# Reshaping a minibinder against AhpD

The target was the alkyl hydroperoxide reductase AhpD from Rhodopseudomonas palustris. The binding site spanned several helices and a loop region, combining nonpolar side chains with polar and charged ones.

Target sequence: MTIEVLKERIPDFAKDVRLNLSSMASDETLGEQTKYGLLVATAIATRNVEVIAAIEAEAAGKLSPAALGAAKSAAAIMAMNNVYYRFVHLASNKDYATMPARLRMNVIANPGVDKADFELWSLAVSAINGCGMCIDSHEKVLLQAGVSTAAIQTAVRFAAIMQSVAVSIEAGAASLAVAAE

Starting design, a 72-residue minibinder: NDSEEERELYRFIIKFYFESKVDLYEEVEADEEMKRMYQRLLELMEEPTKPSFIEYMKVYDKLVEKIVKKMQ

Predicted structure:
């Protein structure tokens, strides 16, 4: 019920994804809360229930209830913000950038954990969801808080791996369903 | 990127964080130090430069910390 179980769900056509998942699982360059909050937030962003369940099980005992809640909040709030602010960025009409969003996001002000961790998790989720304005915004805040470009790159690498794991499992499941017909 | 594009990004970040504090507004009214910090945030929003962004985030984080401690 962990990353090891998740590896077994990745089909052979995605062997590179399985190897990348193993590398991520053994990577200790981030602090424990930072890493496992990142894994939870990015897993939720994939929207794959098997990935979410396996990663939350892996994070069990590694995260306080507050940190687990904050990681989930990062994914949830960025799902909203990544839609809205990508619209603001992509729209040729720039009036939207000066209009009030009228969206509640109080958790960003007070996430209940280290703010740099919450910001890093939010950047990684924003990378999965493809909001360039959100990525740039989070990066500026993170750099000012003293988070290195190496740590930011690692967070995005983990997000990329997490997304590829979800896609690989789903592609494998679709092939098995067709074969059973 | 040129400095104008960076100023637009700083303006966006500052506006984003300003809007995230909706529930904190009432606590600011109760404390003169918090009122001064809030007024400083408003001043920094008027000129969204890199120095203003840096100070904004420091003042913002401190104000939120004080409000959270007061509510406990």
């Amino acid at each position: 019920m962990t990353i090891e179980v998740l590896k077994e769900r990745i089909p052979d056509f995605a062997k590179d994804v399985r190897l990348n998942l193993s590398s991520m699982a053994s990577d200790e360059t981030l602090g424990e809360q930072t890493k496992y909050g990142l894994l939870v937030a990015t897993a939720i962003a994939t929207r794959n229930v098997e990935v979410i369940a396996a990663i939350e099980a892996e994070a069990a005992g590694k995260l306080s209830p507050a940190a687990l809640g904050a990681a989930k909040s990062a994914a949830a709030i960025m799902a909203m913000n990544n839609v809205y602010y990508r619209f603001v960025h992509l729209a040729s009409n720039k009036d939207y950038a000066t209009m009030p969003a009228r969206l509640r996001m109080n958790v960003i002000a007070n996430p209940g954990v280290d703010k740099a961790d919450f910001e890093l998790w939010s950047l990684a989720v924003s990378a999965i969801n493809g909001c360039g304005m959100c990525i740039d915004s989070h990066e500026k805040v993170l750099l000012q808080a003293g988070v290195s470009t190496a740590a930011i790159q690692t967070a995005v690498r983990f997000a990329a791996i997490m997304q590829s794991v979800a896609v690989s499992i789903e592609a494998g499941a679709a092939s098995l369903a067709v074969a059973a017909e | 990127n040129d400095s104008e594009e960076e100023r637009e990004l700083y303006r966006f970040i500052i506006k984003f964080y300003f809007e995230s504090k909706v529930d904190l507004y009432e606590e600011v009214e109760a404390d003169e130090e918090m009122k001064r910090m809030y007024q400083r945030l408003l001043e920094l929003m008027e000129e969204p430069t890199k120095p203003s962004f840096i100070e904004y985030m420091k003042v913002y984080d401190k104000l939120v910390e004080k409000i959270v401690k007061k509510m406990q």

All structures and outcomes here were inferred by computation, and none was measured.

At the start, the binder's first helix laid Leu9, Phe12, Ile13, Phe16 and Tyr17 across the site, while its third helix added contacts from Phe53 through Val68. Each mutant was made from the best design so far and compared with it.

## Tyrosine in place of Phe16

With tyrosine in place of Phe16, the mutant outperformed the starting design in predicted binding. In the first helix, phenylalanine had rested against the target's Tyr85, Met105 and Ile108. Tyrosine preserved that packing and added a hydrogen bond to the target's Asn81, so its hydroxyl appeared well accommodated. The binder's Ile13 and Ser20 also gained contacts, which may have contributed. The replacement was carried forward.

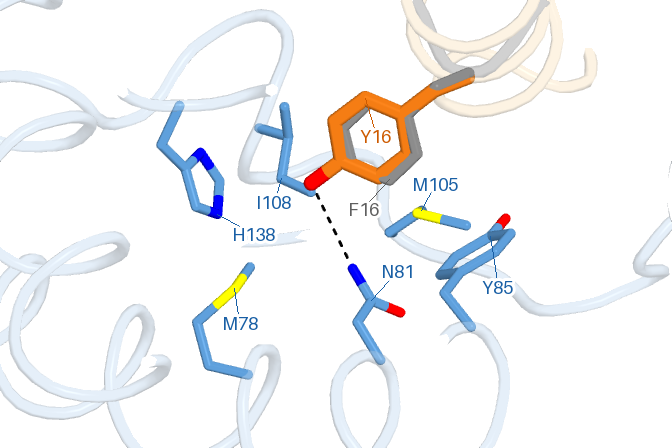
Tyrosine (orange) in place of Phe16 (gray), with target residues Asn81, Tyr85, Met105 and Ile108 among those in blue. Throughout, dashed lines are the polar contacts of just the one model drawn; the text goes by what most predictions agree on, which may be fewer bonds.

## Methionine in place of Tyr25, arginine in place of Lys62

Putting methionine in place of Tyr25 and arginine in place of Lys62 was about neutral for predicted binding. These positions, in the first and third helices respectively, had no lasting contact with AhpD before or after, which probably explained their tolerance. Neither replacement was kept.

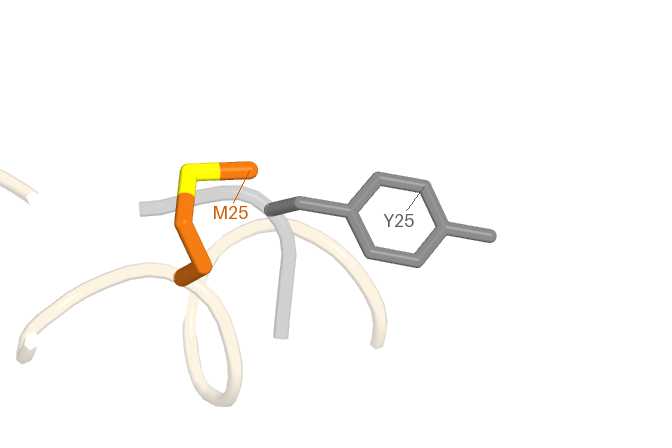
Methionine in place of Tyr25, with no target residue near enough to show.

## Tyrosine in place of Leu24, lysine in place of Leu42

With tyrosine in place of Leu24 and lysine in place of Leu42, computed affinity came out behind the best design so far. Neither leucine had engaged AhpD. The new tyrosine only grazed the target's Asn110, and the lysine in the second helix found no partner on it. Elsewhere, the binder gained polar contacts but lost some packing at Leu9, Tyr10 and Ile13, perhaps a poor trade. Both replacements were dropped.

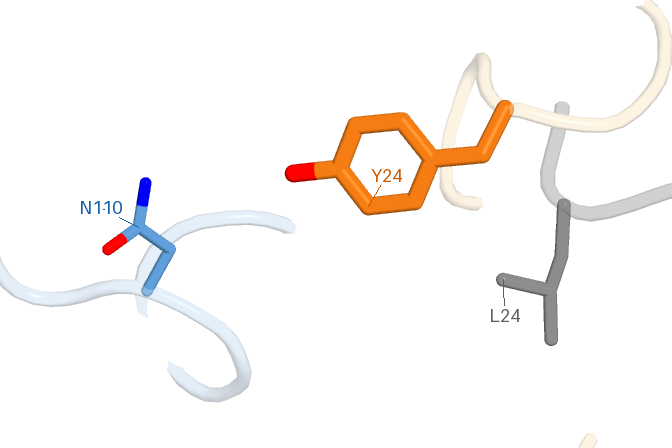
Tyrosine in place of Leu24, beside the target's Asn110.

## Glycine in place of Ile14

Modelling suggested that glycine in place of Ile14 severely hindered recognition of the target. Isoleucine had made no stable contact with AhpD, yet the mutant could not be placed reliably on it. Glycine favors helices poorly and offers no side chain for internal packing, so it may have undermined the first helix. Isoleucine stayed.

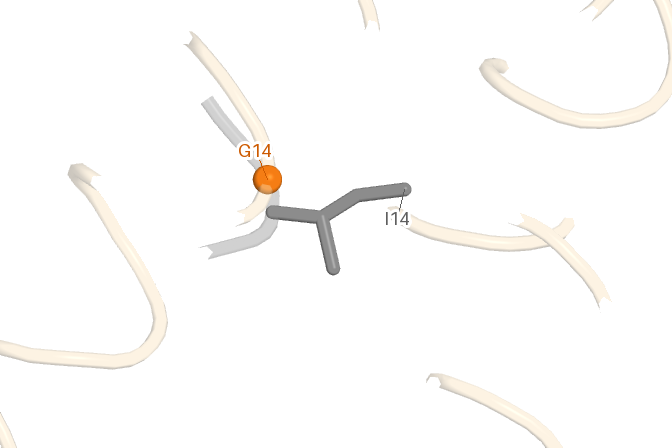
Glycine in place of Ile14, with no target residue in range.

## Leucine in place of Lys21

When leucine was tried in place of Lys21, predicted binding rose. This first-helix lysine had only brushed the target's Asn106 and Ala109, and leucine made no consistent contact. The binder's Leu24, however, now settled against the target's Asn106, while its Ile13 lost a contact. The benefit was probably indirect, perhaps reflecting a steadier helix or the removal of an unpaired charge near the interface. Leucine was carried forward alongside Tyr16.

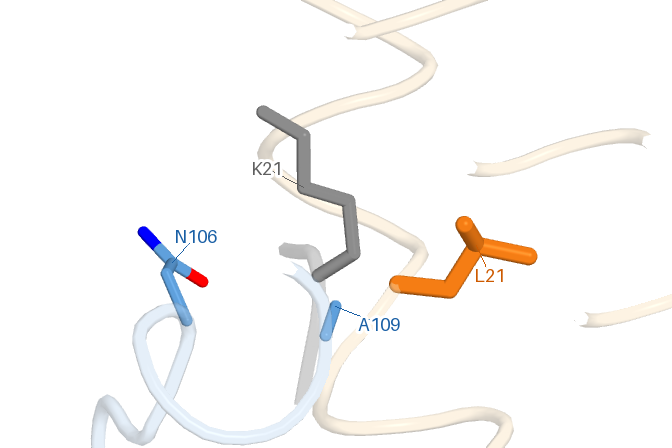
Leucine in place of Lys21, near the target's Asn106 and Ala109.

## Glycine in place of Asp23, tryptophan in place of Tyr60

The mutant with glycine in place of Asp23 and tryptophan in place of Tyr60 was predicted to underperform the best design so far. Aspartate had formed a salt bridge with the target's Arg104, whereas glycine merely skimmed its Asn106. In the third helix, tryptophan lay against the target's Ala109, as tyrosine had. The missing charge pair, a looser helix or the bulkier ring could each have been responsible. Neither replacement was retained.

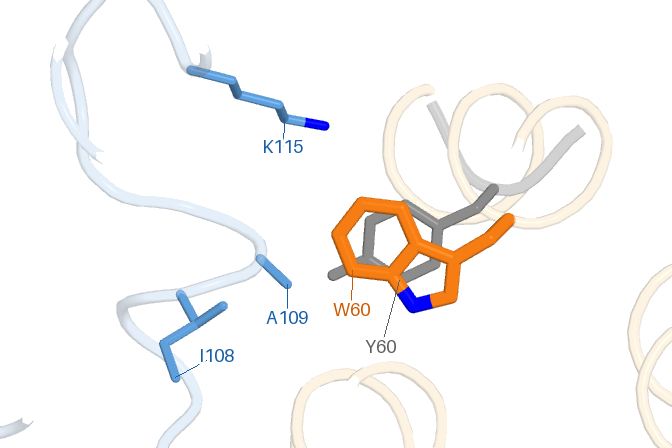
Tryptophan in place of Tyr60, with the target's Ile108, Ala109 and Lys115.

## Glycine in place of Glu46

Glycine in place of Glu46 was roughly neutral for modelled binding. Neither residue engaged AhpD from this second-helix position. The binder's Ser20 lost its contact with the target's Met105, and its Asp61 lost a salt bridge to the target's Lys115, at no evident cost. Glutamate stayed.

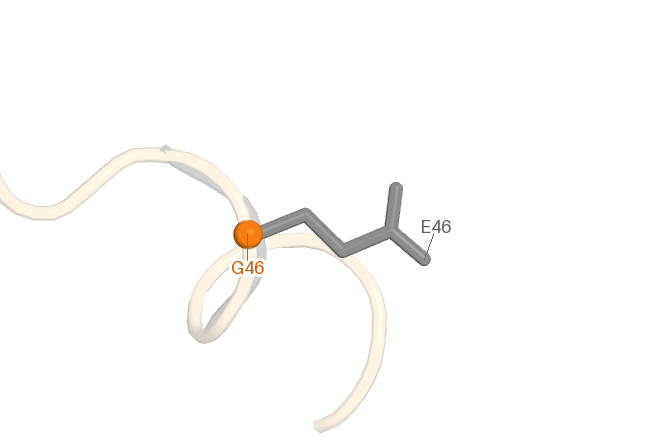
Glycine in place of Glu46, with no target residue close by.

## Lysine in place of Phe53, serine in place of Met57

With lysine in place of Phe53 and serine in place of Met57, predicted affinity came out far behind. From the third helix, phenylalanine had covered the target's Lys140, Val141 and Gln144, but lysine reached only the last. Serine also gave up methionine's faint contact with the target's Val141. Together they probably left a nonpolar patch poorly covered while bringing like charges close. Both were discarded.

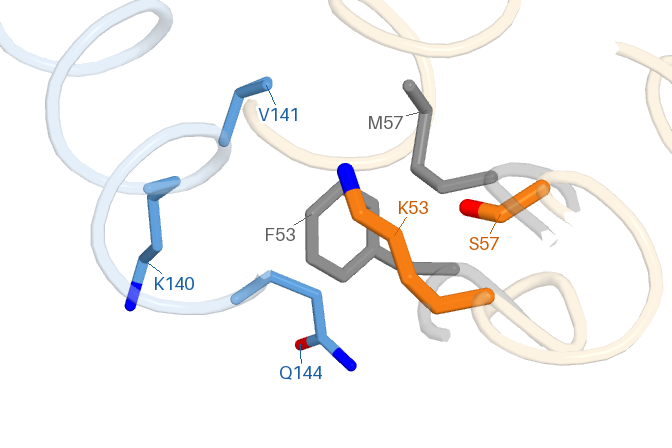
Lysine in place of Phe53 and serine in place of Met57, facing the target's Lys140, Val141 and Gln144.

## Alanine in place of Ser20, leucine in place of Met71

Modelling suggested that alanine in place of Ser20, with leucine in place of Met71, slightly hindered recognition. Serine had fitted against the target's Met105 and Ile108, while alanine reached only Ile108. Position 71, at the end of the binder's third helix, remained outside the interface. Removing the hydroxyl may have loosened a close fit, though that replacement was not tested alone. The pair was set aside.

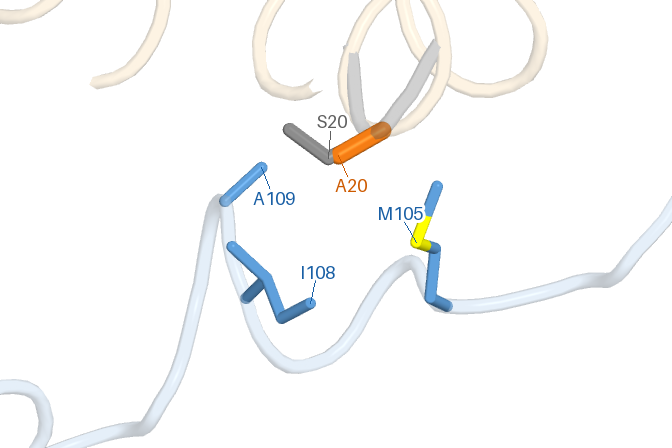
Alanine in place of Ser20, with the target's Met105, Ile108 and Ala109.

## Leucine in place of Tyr16

When leucine was tried in place of Tyr16, predicted binding held about steady. Leucine still touched the target's Tyr85 and Met105, but gave up contact with its Ile108 and the hydrogen bond to its Asn81. The binder's Ile13 regained the target's Val141. Neither the ring nor the hydrogen bond therefore seemed essential, and tyrosine's earlier advantage over phenylalanine may have reflected overall fit. Tyrosine remained.

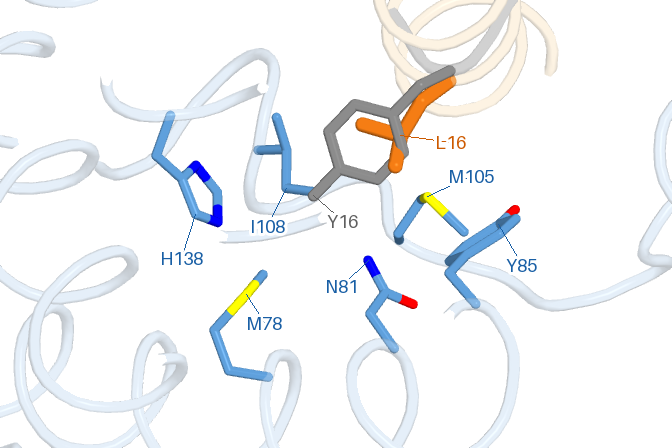
Leucine in place of Tyr16, among the target's Asn81, Tyr85, Met105 and Ile108.

## Arginine in place of Leu9, valine in place of Tyr16

With arginine in place of Leu9 and valine in place of Tyr16, the mutant underperformed the best design so far in computed binding. Leucine had rested on the target's Asp136, Ser137 and Lys140. Arginine met the target's Met133 and Lys140 and formed a salt bridge with its Asp136. Of tyrosine's partners, valine retained only Tyr85. The new charge pair may have been too little to offset the lost packing, although the two effects were not separated. Neither replacement was kept.

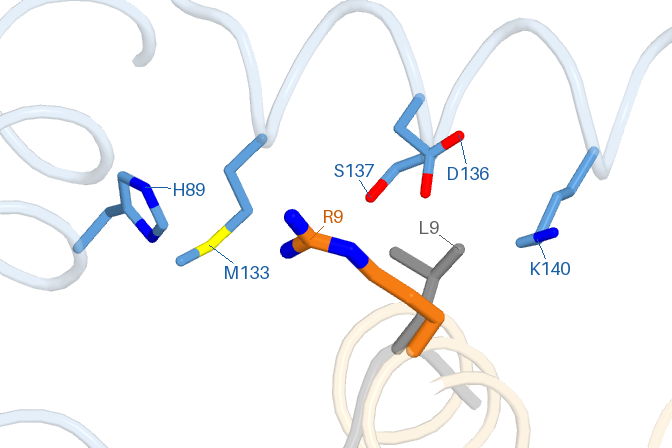
Arginine in place of Leu9, near the target's Met133, Asp136, Ser137 and Lys140.

## Tyrosine in place of Leu24

On its own, tyrosine in place of Leu24 hurt predicted binding. Leucine had leaned on the target's Asn106. Tyrosine kept that contact, hydrogen-bonded to the same residue's backbone and reached the target's Ala109 and Asn110. These added contacts did not explain the decline, though the binder's Lys15 did lose its hydrogen bond to the backbone of the target's Met99. Leucine stayed.

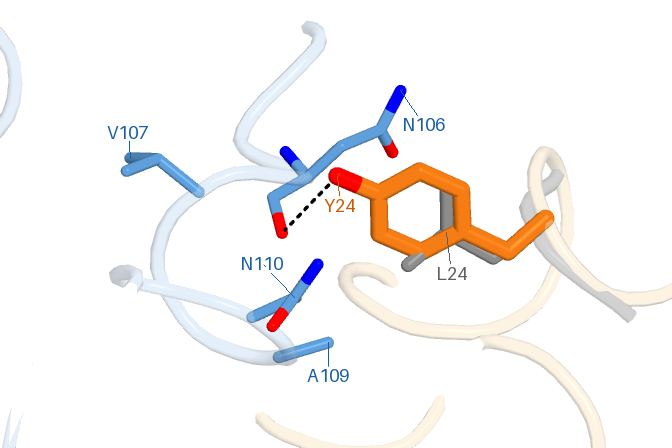
Tyrosine in place of Leu24, with the target's Asn106, Ala109 and Asn110.

## Tyrosine in place of Leu24, threonine in place of Val64

With tyrosine in place of Leu24 and threonine in place of Val64, expected affinity came out about even with the best design so far. Tyrosine again lay against the target's Asn106, Ala109 and Asn110. In the third helix, threonine exchanged valine's contact with the target's Ala109 for a hydrogen bond to its Lys115. Since tyrosine alone had been unfavorable, threonine appeared to compensate, plausibly by offering a hydroxyl on a side chain shaped like valine. The pair was not adopted.

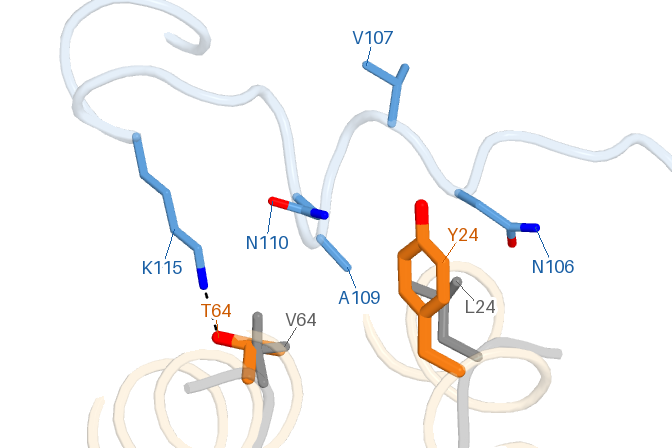
Tyrosine in place of Leu24 and threonine in place of Val64, with the target's Asn106, Ala109, Asn110 and Lys115.

## Arginine in place of Lys15, lysine in place of Glu46

Modelling suggested that arginine in place of Lys15, with lysine in place of Glu46, left recognition essentially unchanged. Arginine preserved the packing against the target's Thr98 and moved the backbone hydrogen bond from its Met99 to Thr98. Either long, basic side chain seemed able to reach this stretch of backbone. Binder position 46 still made no lasting contact, and neither replacement was carried forward.

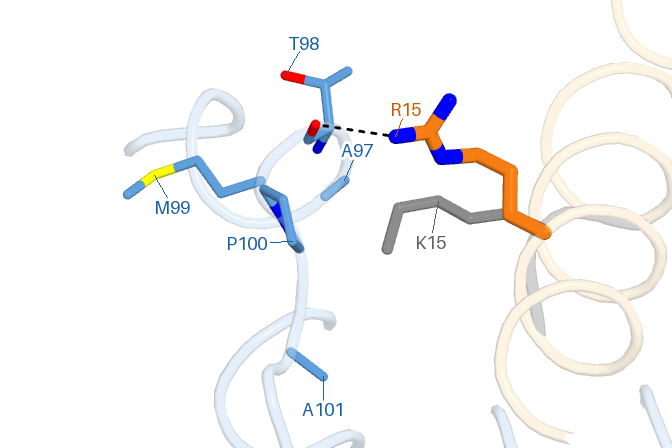
Arginine in place of Lys15, alongside the target's Ala97, Thr98 and Met99.

## Leucine in place of Ser20

When leucine was tried in place of Ser20, predicted binding dropped sharply. Like serine, leucine touched the target's Met105 and Ile108. However, the binder's Tyr16 and Tyr17 both lost contact with that isoleucine, and its Asp23 lost the salt bridge to the target's Arg104. The larger side chain probably acted as a wedge, holding its neighbors away from AhpD. Serine was retained.

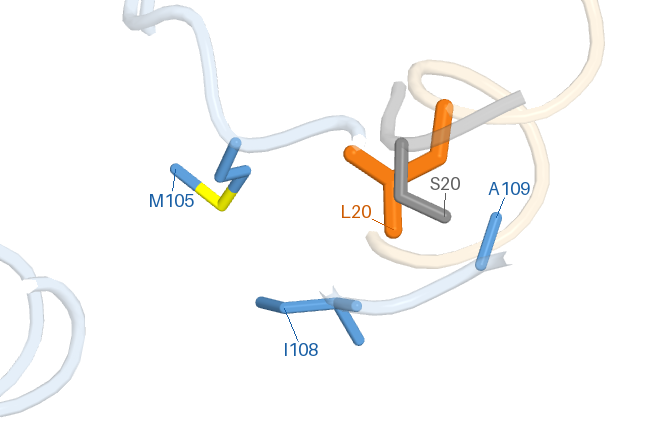
Leucine in place of Ser20, against the target's Met105, Ile108 and Ala109.

## Valine in place of Phe53

The mutant with valine in place of Phe53 was predicted to underperform the best design so far. Where the ring had spanned the target's Lys140, Val141 and Gln144, valine scarcely reached Gln144. New contacts from the binder's Glu8 and Leu9 came with losses at its Tyr10 and Tyr16. Nonpolar character alone seemed insufficient at this position without the reach of a large side chain. Phenylalanine stayed.

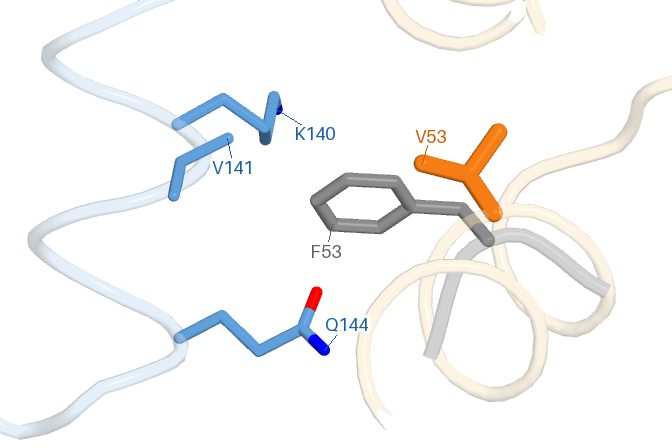
Valine in place of Phe53, opposite the target's Lys140, Val141 and Gln144.

## Threonine in place of Val64, lysine in place of Val68

Threonine in place of Val64, together with lysine in place of Val68, slightly helped predicted binding. Threonine preserved valine's contact with the target's Ala109 and added a hydrogen bond to its Lys115. One helical turn along, lysine only brushed the target's Asn110, on which valine had rested. Threonine's earlier compensating effect made it a plausible contributor, but its share here was not isolated. Both replacements were carried forward.

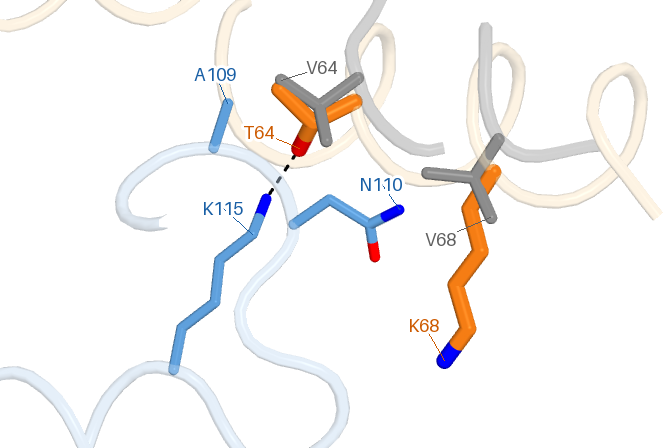
Threonine in place of Val64 and lysine in place of Val68, with the target's Ala109, Asn110 and Lys115.

## Alanine in place of Ser20, phenylalanine in place of Leu24

With alanine in place of Ser20 and phenylalanine in place of Leu24, computed affinity came out behind the best design so far. Alanine again kept the target's Ile108 but lost its Met105. Phenylalanine traded leucine's contact with the target's Asn106 for Ala109 and Asn110, while the binder's Thr64 lost that same Ala109. A looser fit at one position and crowding at the other could both have contributed. Neither replacement was kept.

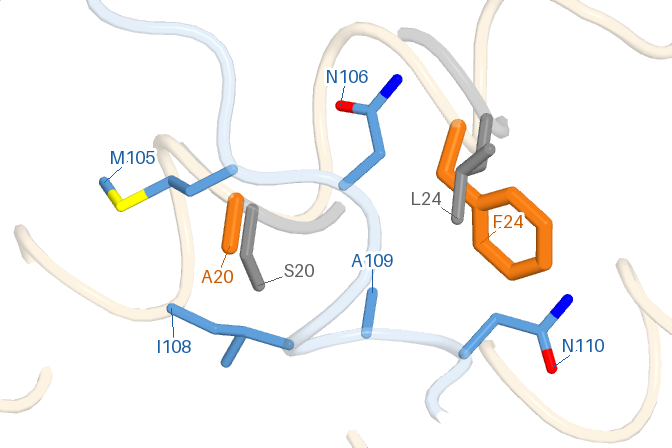
Alanine in place of Ser20 and phenylalanine in place of Leu24, with the target's Met105, Asn106, Ile108, Ala109 and Asn110.

## The resulting design and what AhpD favored

The best design overall carried tyrosine in place of Phe16, leucine in place of Lys21, threonine in place of Val64 and lysine in place of Val68. Its predicted binding was far better than that of the starting design, although confidence in the modelled interface was moderate.

Final sequence: NDSEEERELYRFIIKYYFESLVDLYEEVEADEEMKRMYQRLLELMEEPTKPSFIEYMKVYDKLTEKIKKKMQ

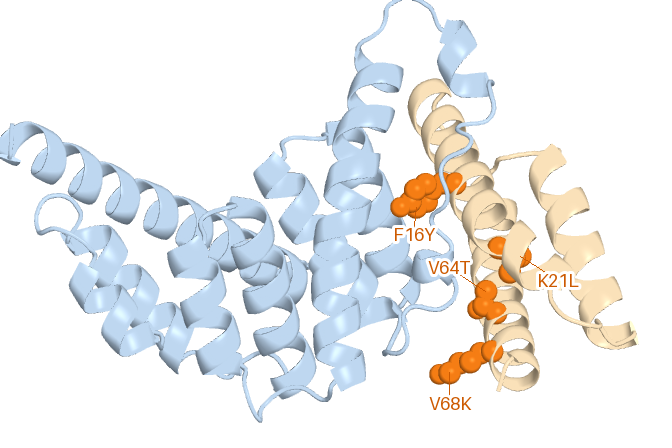
The whole final complex, with AhpD in pale blue, the binder in pale orange and the replaced side chains as orange spheres.

The predictions favored a first helix that presented Leu9, Phe12, Ile13, Tyr16 and Tyr17 as a largely nonpolar face, with the two tyrosines hydrogen-bonding to the target's Asn81 and Glu119. Binder position 16 did about equally well with tyrosine or leucine. Further along that helix, small serine fared best at position 20, leucine beat lysine at 21, and leucine was preferable to an aromatic ring at 24.

On the binder's third helix, they favored a large nonpolar side chain, phenylalanine, at position 53 over the target's Val141, and probably a small hydrogen-bonding one, threonine, at 64 beside the target's Lys115. They argued against bulk at binder position 20, a short side chain at 53 and glycine at 14, even though that last position made no steady contact with AhpD. Valine at 16, glycine at 23 and lysine at 53 also looked worth avoiding, though each was tried only alongside another replacement.